The target was an ABC-type transporter from Actinomycetes.

Target sequence: MDNLSLTCLAGTWTAVLGPSGSDKSTLPHCAAGLDKITSGRALPADRDITDASDTVLTELRRRVIGRVFQSLNLIGPLTAEQNVAFPSKMARVRVSRAQVRQALTDVGLGDRAMHKPREMAGGQQQRVAIARAMISRLSALFADEPTGALDSTSAKIVLELLRRLVWEAGQSIVMVTHDPAVAASADTVVFLSDGHLVDRLDRPTTSLVAERLARWGC

Starting minibinder sequence: MSKFRKISFPFYPPNNGEKIRIEFEQNKETGTVKVFLYFDGKVKPSPVKEEELEEFLLKEFDEYLKKR

Structure prediction before any mutation:
Amino acid sequence: MDNLSLTCLAGTWTAVLGPSGSDKSTLPHCAAGLDKITSGRALPADRDITDASDTVLTELRRRVIGRVFQSLNLIGPLTAEQNVAFPSKMARVRVSRAQVRQALTDVGLGDRAMHKPREMAGGQQQRVAIARAMISRLSALFADEPTGALDSTSAKIVLELLRRLVWEAGQSIVMVTHDPAVAASADTVVFLSDGHLVDRLDRPTTSLVAERLARWGC
Amino acid sequence: MSKFRKISFPFYPPNNGEKIRIEFEQNKETGTVKVFLYFDGKVKPSPVKEEELEEFLLKEFDEYLKKR
């Protein structure tokens, strides 16, 4: 089986368009490029952190926190505001309740701060995760079909917020999707077929993405 | 629907030998949450009240980092 790795530029949005049967297998390969840019150096597994300086402990926290919060998944038993603040609290970075509430307001959820993910639908969970990323800025974001369960209006809102996260926060995003229109929201589209990188399209449009899919036979 | 909900917090990327995963089983009727922490391996479930869950997670993660 061919090994694939993709290099995704920091501060950009890369869409991965491939057959549904390979969706989950592509995310780890895309992370290799993002880890090169965002994670810093690997630390020894057997290091005695009892003697480590505050600087070393801070770097360990950043690396682990970045890997835990790479996805749009929320901690289900926690409220929206708890989810938004959690990576900052893990990093021992002060974040006020007012800052958390403002981040939720910026994604249209100011009245939902005390709600839990199970009480949210229509793209609201994705918006909480985007607010979390806006505050924490600790890792690359991996989004597996982030609009796949949403109607067109909710999908547009989520995609626009992801675009703002890239432009305003410099967030690196890797998104997996089957939909050419969704893929066209990104800065770059990469096409996978049978585990192979078969094409790459910068500055995508829906028509260009659809044209390239037709070339590969879907 | 089950009284418990299992929620996984997946860890990416692969191939570094470290696996961090958090799973929850929540009983909505009692407010008790069973927390399964996979810090480089399995740990026994810890029952935690829902209102104490955030503090519990922060403490456990801090202890994990100190041991690494």
């Amino acid at each position: 089986m061919d090994n694939l790795s993709l290099t995704c530029l920091a501060g950009t949005w890369t869409a991965v368009l491939g057959p549904s049967g390979s969706d989950k297998s592509t995310l780890p390969h895309c992370a290799a490029g993002l880890d090169k840019i965002t994670s810093g150096r690997a630390l020894p597994a057997d290091r005695d952190i009892t003697d480590a300086s505050d600087t070393v402990l801070t770097e360990l926290r950043r690396r682990v926190i970045g890997r835990v919060f790479q996805s749009l998944n929320l901690i289900g038993p926690l409220t929206a505001e708890q989810n938004v603040a959690f990576p900052s609290k893990m990093a021992r970075v002060r974040v006020s309740r007012a800052q958390v509430r403002q981040a939720l307001t910026d994604v249209g959820l100011g009245d939902r701060a005390m709600h839990k993910p199970r009480e949210m639908a229509g793209g609201q969970q994705q918006r909480v995760a985007i607010a979390r990323a806006m505050i924490s800025r600790l890792s690359a974001l991996f989004a597996d079909e982030p609009t796949g369960a949403l109607d067109s209006t909710s999908a547009k809102i989520v995609l626009e917020l992801l675009r703002r996260l890239v432009w305003e926060a410099g967030q690196s995003i890797v998104m997996v999707t089957h939909d050419p229109a969704v893929a066209a929201s990104a800065d770059t589209v990469v096409f996978l077929s049978d585990g192979h990188l078969v094409d790459r399209l910068d500055r995508p449009t829906t028509s260009l993405v659809a044209e390239r899919l037709a070339r590969w036979g879907c | 629907m089950s009284k418990f909900r299992k929620i996984s917090f997946p860890f990416y990327p692969p191939n570094n030998g470290e696996k961090i995963r958090i799973e929850f089983e929540q009983n909505k009727e009692t407010g008790t949450v069973k927390v399964f922490l996979y810090f480089d391996g399995k740990v026994k479930p810890s029952p935690v009240k829902e209102e104490e869950l955030e503090e519990f997670l922060l403490k456990e993660f801090d202890e994990y980092l100190k041991k690494r």

All structures and outcomes were computed rather than measured, with each predicted change in binding reflecting how a structure prediction model scored the variant's interface.

## Round 1: Y12V and L65I

Binder Y12, on the first strand, grazed target R67 and Q70, while L65, on the helix, rested against target R61 and V64. With Y12V and L65I the modelled interface was essentially unchanged, and the starting design remained the baseline. V12 made no persistent contact, and binder I65 kept the leucine's partners while adding target L60. The similar size and hydrophobicity of leucine and isoleucine may explain why that exchange was tolerated.

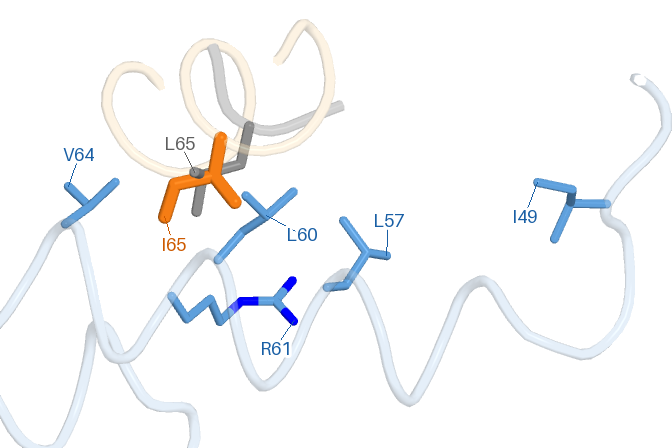
L65I is shown with target I49, L57, L60, R61 and V64, with the old side chain in gray, the new one in orange and target residues in blue. The close-ups each come from a single predicted structure, whose polar contacts are dashed; only those that persist from model to model count as bonds in the text.

## Round 2: F9S and L65I

L65I was tried again, now with F9S, which removed a binder loop ring lying against target V68, F69, N73, L74 and I75. The pair was computed to be favorable and became the baseline. S9 had no steady partner, but the binder shifted, bringing its F11 against target N73 and its Y64 against target V64. Binder I65 again met target L60, R61 and V64. Since L65I had been part of a neutral pair, a plausible inference was that losing F9 allowed a better seating, although neither mutation was tested alone.

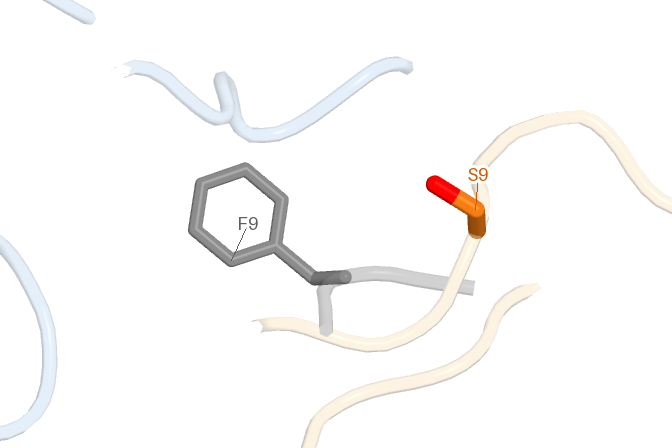
F9S is shown with the old binder overlaid on the new pose and no target residue near enough to draw.

## Round 3: N15A and Q26M

Binder N15 lightly touched target A31, D35 and R67, and Q26, on the second strand, had no lasting contact. The N15A and Q26M variant was inferior by the score and was dropped. A15 only brushed target P28 and A32, and M26 found no partner. Losing a polar amide near charged residues may have mattered, but such faint contacts explained little.

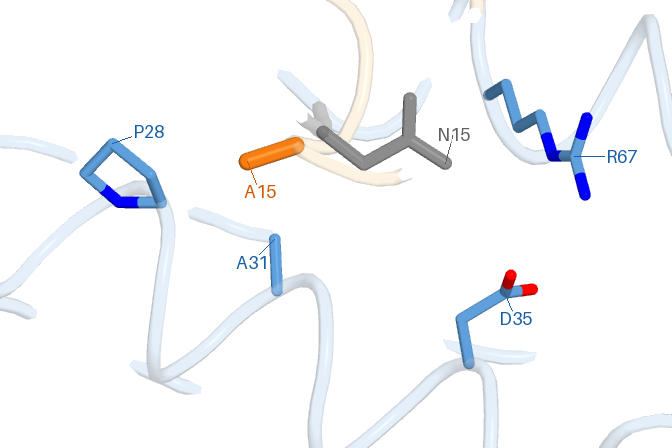
N15A is shown with target P28, A31, D35 and R67.

## Round 4: F24Y and L57Q

F24Y altered a binder strand residue that contacted target I75 and P77, and L57Q altered a helix residue that contacted target I75 and F86. The modelled interface deteriorated sharply, and the baseline stood. The binder could no longer be placed reliably. Both mutations put polar groups against a hydrophobic surface, where shedding water without gaining a hydrogen bond would probably be costly.

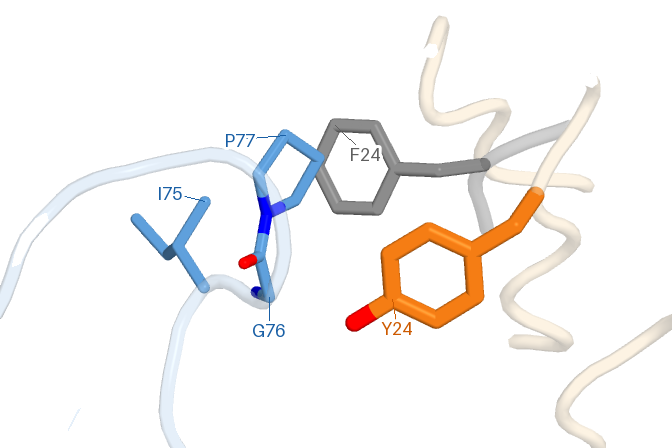
F24Y is shown with target I75, G76 and P77, with the variant overlaid on the earlier pose.

## Round 5: L57A and Y64W

Binder L57, against target I75 and F86, became alanine, and binder Y64, against target V64, became tryptophan. The combination was computed to be strongly unfavorable and was discarded. Again no dependable binding geometry emerged. Alanine may have left a cavity, or tryptophan may have been too bulky; the effects could not be separated.

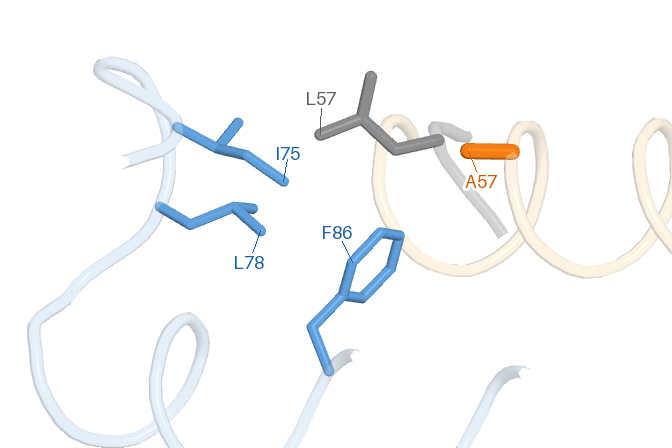
L57A is shown with target I75, L78 and F86.

## Round 6: I20Y and L57W

I20Y enlarged a binder residue touching target V68, and L57W enlarged the one beside target I75 and F86. By the score this variant was far inferior, so it was not kept. Its position on the target was uncertain, possibly because of crowding. Polar, smaller and larger replacements of binder L57 had now all accompanied large losses, suggesting a close fit for leucine, though each came with a second mutation.

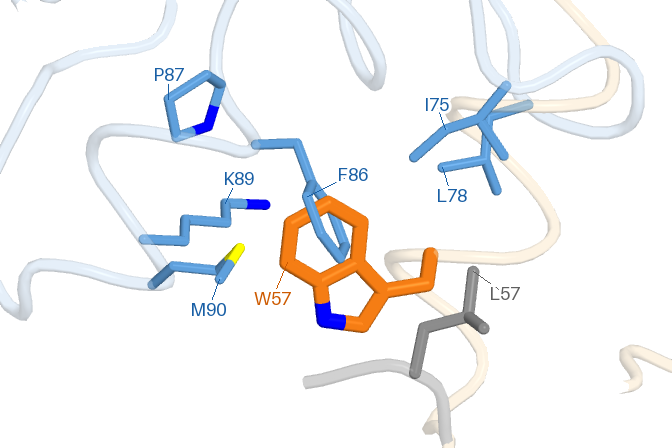
L57W is shown with target I75, L78, F86, P87, K89 and M90, with the variant overlaid on the earlier pose.

## Round 7: P13F and Y64F

Binder P13 had no steady contact, whereas Y64 leaned on target V64. When both became phenylalanine, the modelled interface improved greatly, giving a new baseline. F13 reached target V68, and F64 stayed against target V64. The binder moved so that its S8 met target G76 and its Y12 formed a backbone hydrogen bond to target N73. Binder I20 left target V68, and binder R5 no longer lay near the like-charged target R118. Replacing proline, which suits strands poorly, may have regularized the backbone while adding hydrophobic contact, but Y64F could also have contributed.

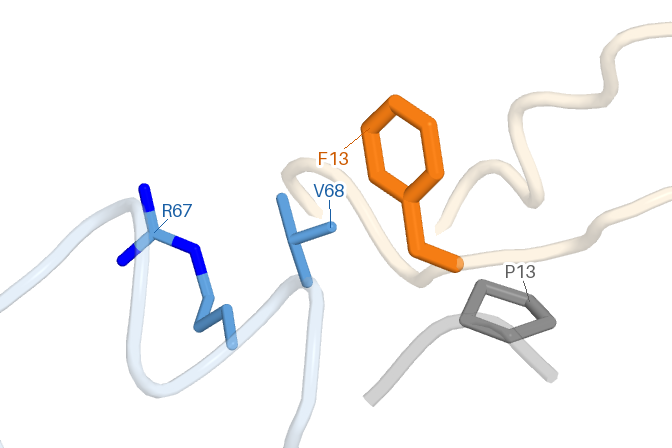
P13F is shown with target R67 and V68.

## Round 8: Q26M and L53T

Q26M, at a binder position still without a partner, was combined with L53T, at a helix position touching target P77 and L78. The result was markedly inferior by the score and was set aside. T53 kept P77 but lost L78. Binder M26 reached target R118, binder V33 and E50 met target P77, and E50 also lay against target K116. However, the binder's S8 contact and Y12 hydrogen bond disappeared. Short, polar threonine probably covered this nonpolar patch less well, although Q26M had also appeared in an earlier loss.

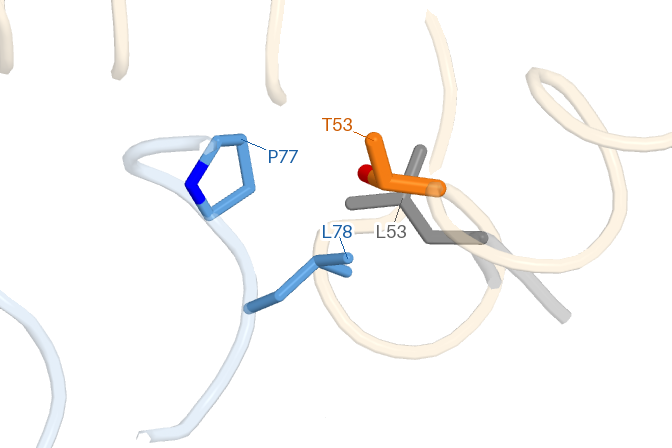
L53T is shown with target P77 and L78.

## Round 9: K28L and R68Q

Binder K28 sat in a loop without a regular target partner, and the terminal R68 skimmed target L60 and V64. Together, K28L and R68Q were computed to be highly unfavorable, leaving the baseline in place. L28 remained unengaged, and Q68 only grazed target L60. These small differences did not account for the loss.

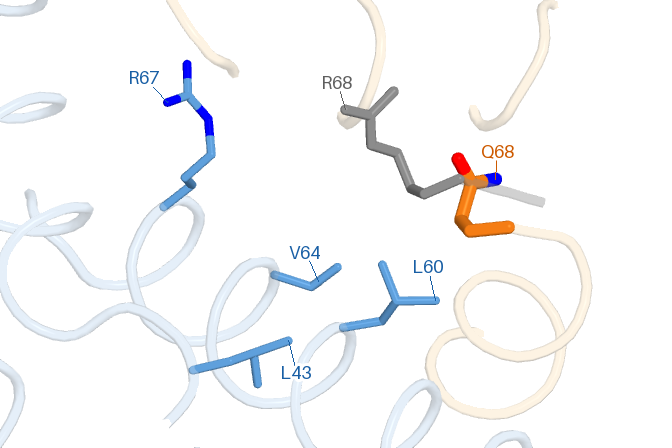
R68Q is shown with target L43, L60, V64 and R67.

## Round 10: F11V and Y12F

In the baseline, binder F11 lay against target V68, F69, N73, L74 and I75, the patch first occupied by F9, and the Y12 backbone bonded to N73. With F11V and Y12F, the modelled interface deteriorated severely, and neither was retained. V11 lost the patch, and F12 merely brushed target R67. The binder shifted, with its I7 replacing S8 at target G76 and its R5 returning beside target R118. Valine was probably too small to anchor the strand there.

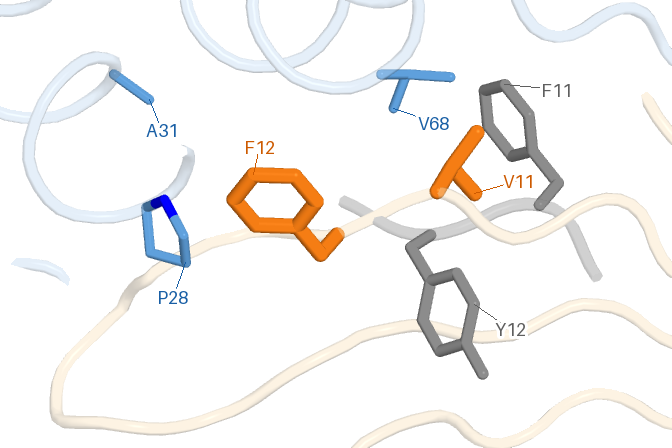
F11V and Y12F are shown with target P28, A31 and V68, with the old binder overlaid on the new pose.

## Round 11: L53M and K66Y

Binder L53, against target P77 and L78, became methionine, and binder K66, in marginal contact with target I49, became tyrosine. The variant proved far inferior by the score and was rejected. M53 kept its partners, while Y66 contacted target L57 and R61 and hydrogen-bonded to the latter. In the shifted pose, binder E50 pressed against target K116 and formed a salt bridge with R118, and binder E54 lay against target K89. As in round 8, the binder's S8 contact and Y12 hydrogen bond were lost, suggesting that extra helix contacts could not offset a poorly seated strand.

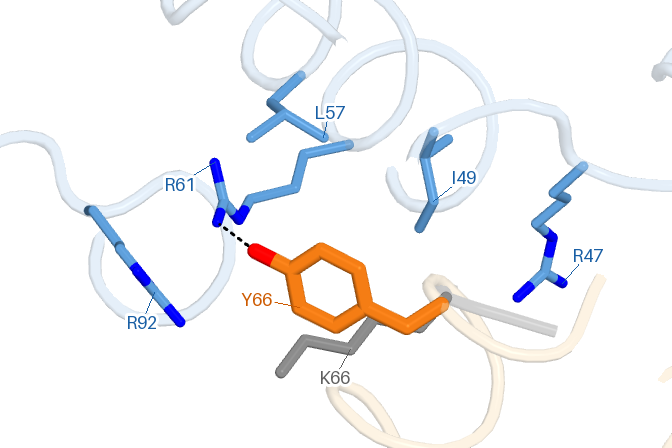
K66Y is shown with target R47, I49, L57, R61 and R92.

## Round 12: P14R and R68Q

P14R replaced a binder proline that grazed target R67 and Q70, and R68Q again replaced the arginine near target L60 and V64. The modelled interface improved, and both mutations entered the baseline. R14 lay against target P28, Q68 settled on target V64, and binder N15 gained a hydrogen bond to target R67. Removing another strand proline may have helped position N15. R68Q had now accompanied both a loss and a gain, so its own effect remained unclear.

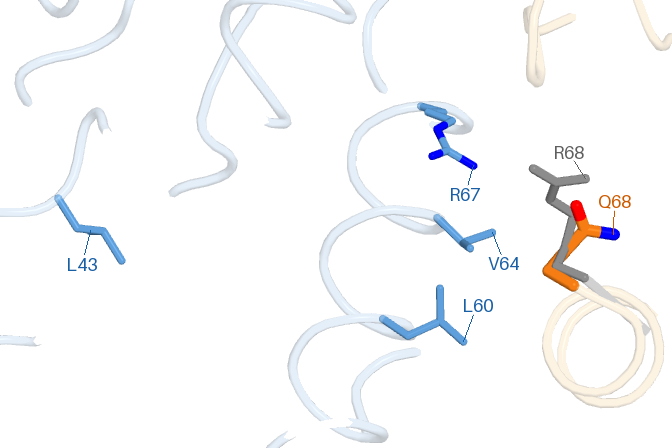
R68Q is shown beside target L43, L60, V64 and R67.

## Round 13: F11L and F24L

Leucine replaced both binder F11, in the patch around target F69, and binder F24, against target I75 and P77. This was computed to be very unfavorable, and the baseline was kept. L11 retained only target N73 and I75, and L24 only P77. As the pose changed, binder E50 met target P77, binder E54 hydrogen-bonded to target Q82, and binder L57 touched target I75. Meanwhile binder L53 left target L78, and the S8 contact and Y12 hydrogen bond vanished. Hydrophobicity alone appeared insufficient, with a broad ring probably needed at one or both positions.

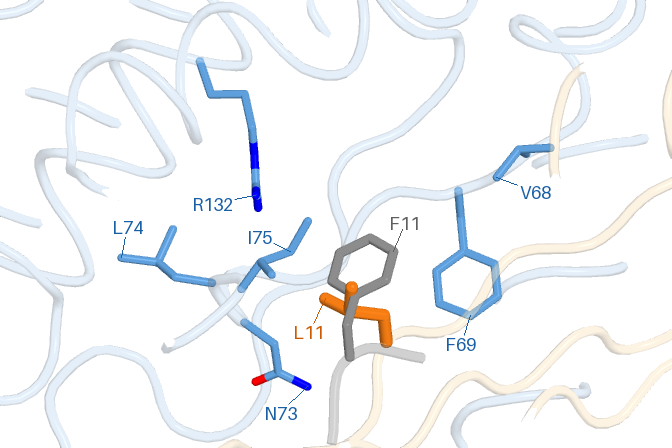
F11L is shown with target V68, F69, N73, L74, I75 and R132.

## Round 14: F11M and F13E

F11M and F13E removed the binder rings that shared target V68, of which F11 also covered target F69, N73, L74 and I75. The modelled interface deteriorated substantially, and the pair was dropped. Neither new side chain held a contact. The binder shifted much as in round 10, with its I7 at target G76, its R5 near target R118 and its Y12 hydrogen bond gone. Binder N15 switched from target R67 to D35. Flexible methionine may have replaced the ring poorly, and charged glutamate was an unlikely match for valine.

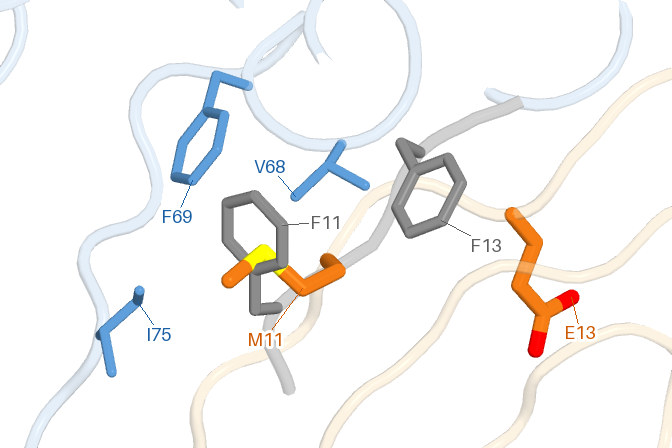
F11M and F13E are shown with target V68, F69 and I75, with the old binder overlaid on the new pose.

## Round 15: S8G and F11Y

S8G removed the binder side chain touching target G76, and F11Y added a hydroxyl to the ring in the target's F69 patch. The variant was inferior by the score and was not adopted. G8 lost its contact, whereas Y11 kept all the ring's partners and hydrogen-bonded to the backbone of target V68. The loss was smaller than with the other F11 variants, consistent with a preference for an aromatic ring. It may have reflected burial of the hydroxyl or a looser loop at glycine.

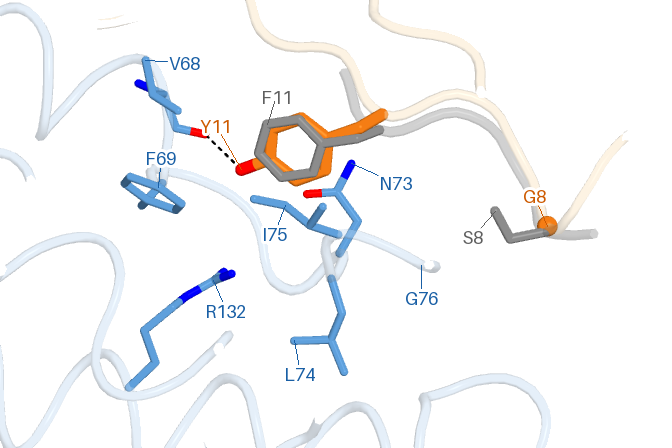
F11Y and S8G are shown with target V68, F69, N73, L74, I75, G76 and R132.

## Final design

The best design came from round 12 and was far superior to the start by the score. It carried F9S, P13F, P14R, Y64F, L65I and R68Q.

Final sequence: MSKFRKISSPFYFRNNGEKIRIEFEQNKETGTVKVFLYFDGKVKPSPVKEEELEEFLLKEFDEFIKKQ

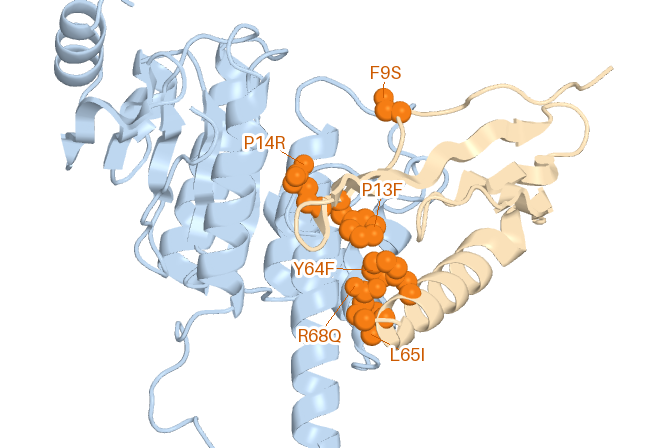
The final complex is shown with the target in pale blue, the binder in pale orange and side chains that differ from the start as orange spheres.

The predictions favored a binder whose first strand placed phenylalanine at position 11 against target V68, F69, N73, L74 and I75, with F13 also covering V68. Hydrogen bonds from the binder's Y12 backbone to target N73 and from its N15 to target R67 accompanied this seating. Binder F24, L53 and L57 covered the hydrophobic surface of target I75, P77, L78 and F86, where a plain aromatic ring and leucine-sized side chains appeared to suit best. Nonpolar F64 and I65 on the binder helix covered target V64.

Other binder positions contributed contacts but were never varied. L58 and F61 lay against target F86 and M90, while acidic residues formed salt bridges: E50 with target K116, E54 with target K89, and D62 with target R61 and R92.

Because mutations came in pairs, preferences at single positions remained inferences. Within that limit, the predictions favored a small residue at binder position 9 and no proline at 13 or 14. They disfavored nonaromatic residues at 11, a negative charge at 13, the tested replacements of F24, L53 and L57, and new contacts gained at the expense of the first strand's seating.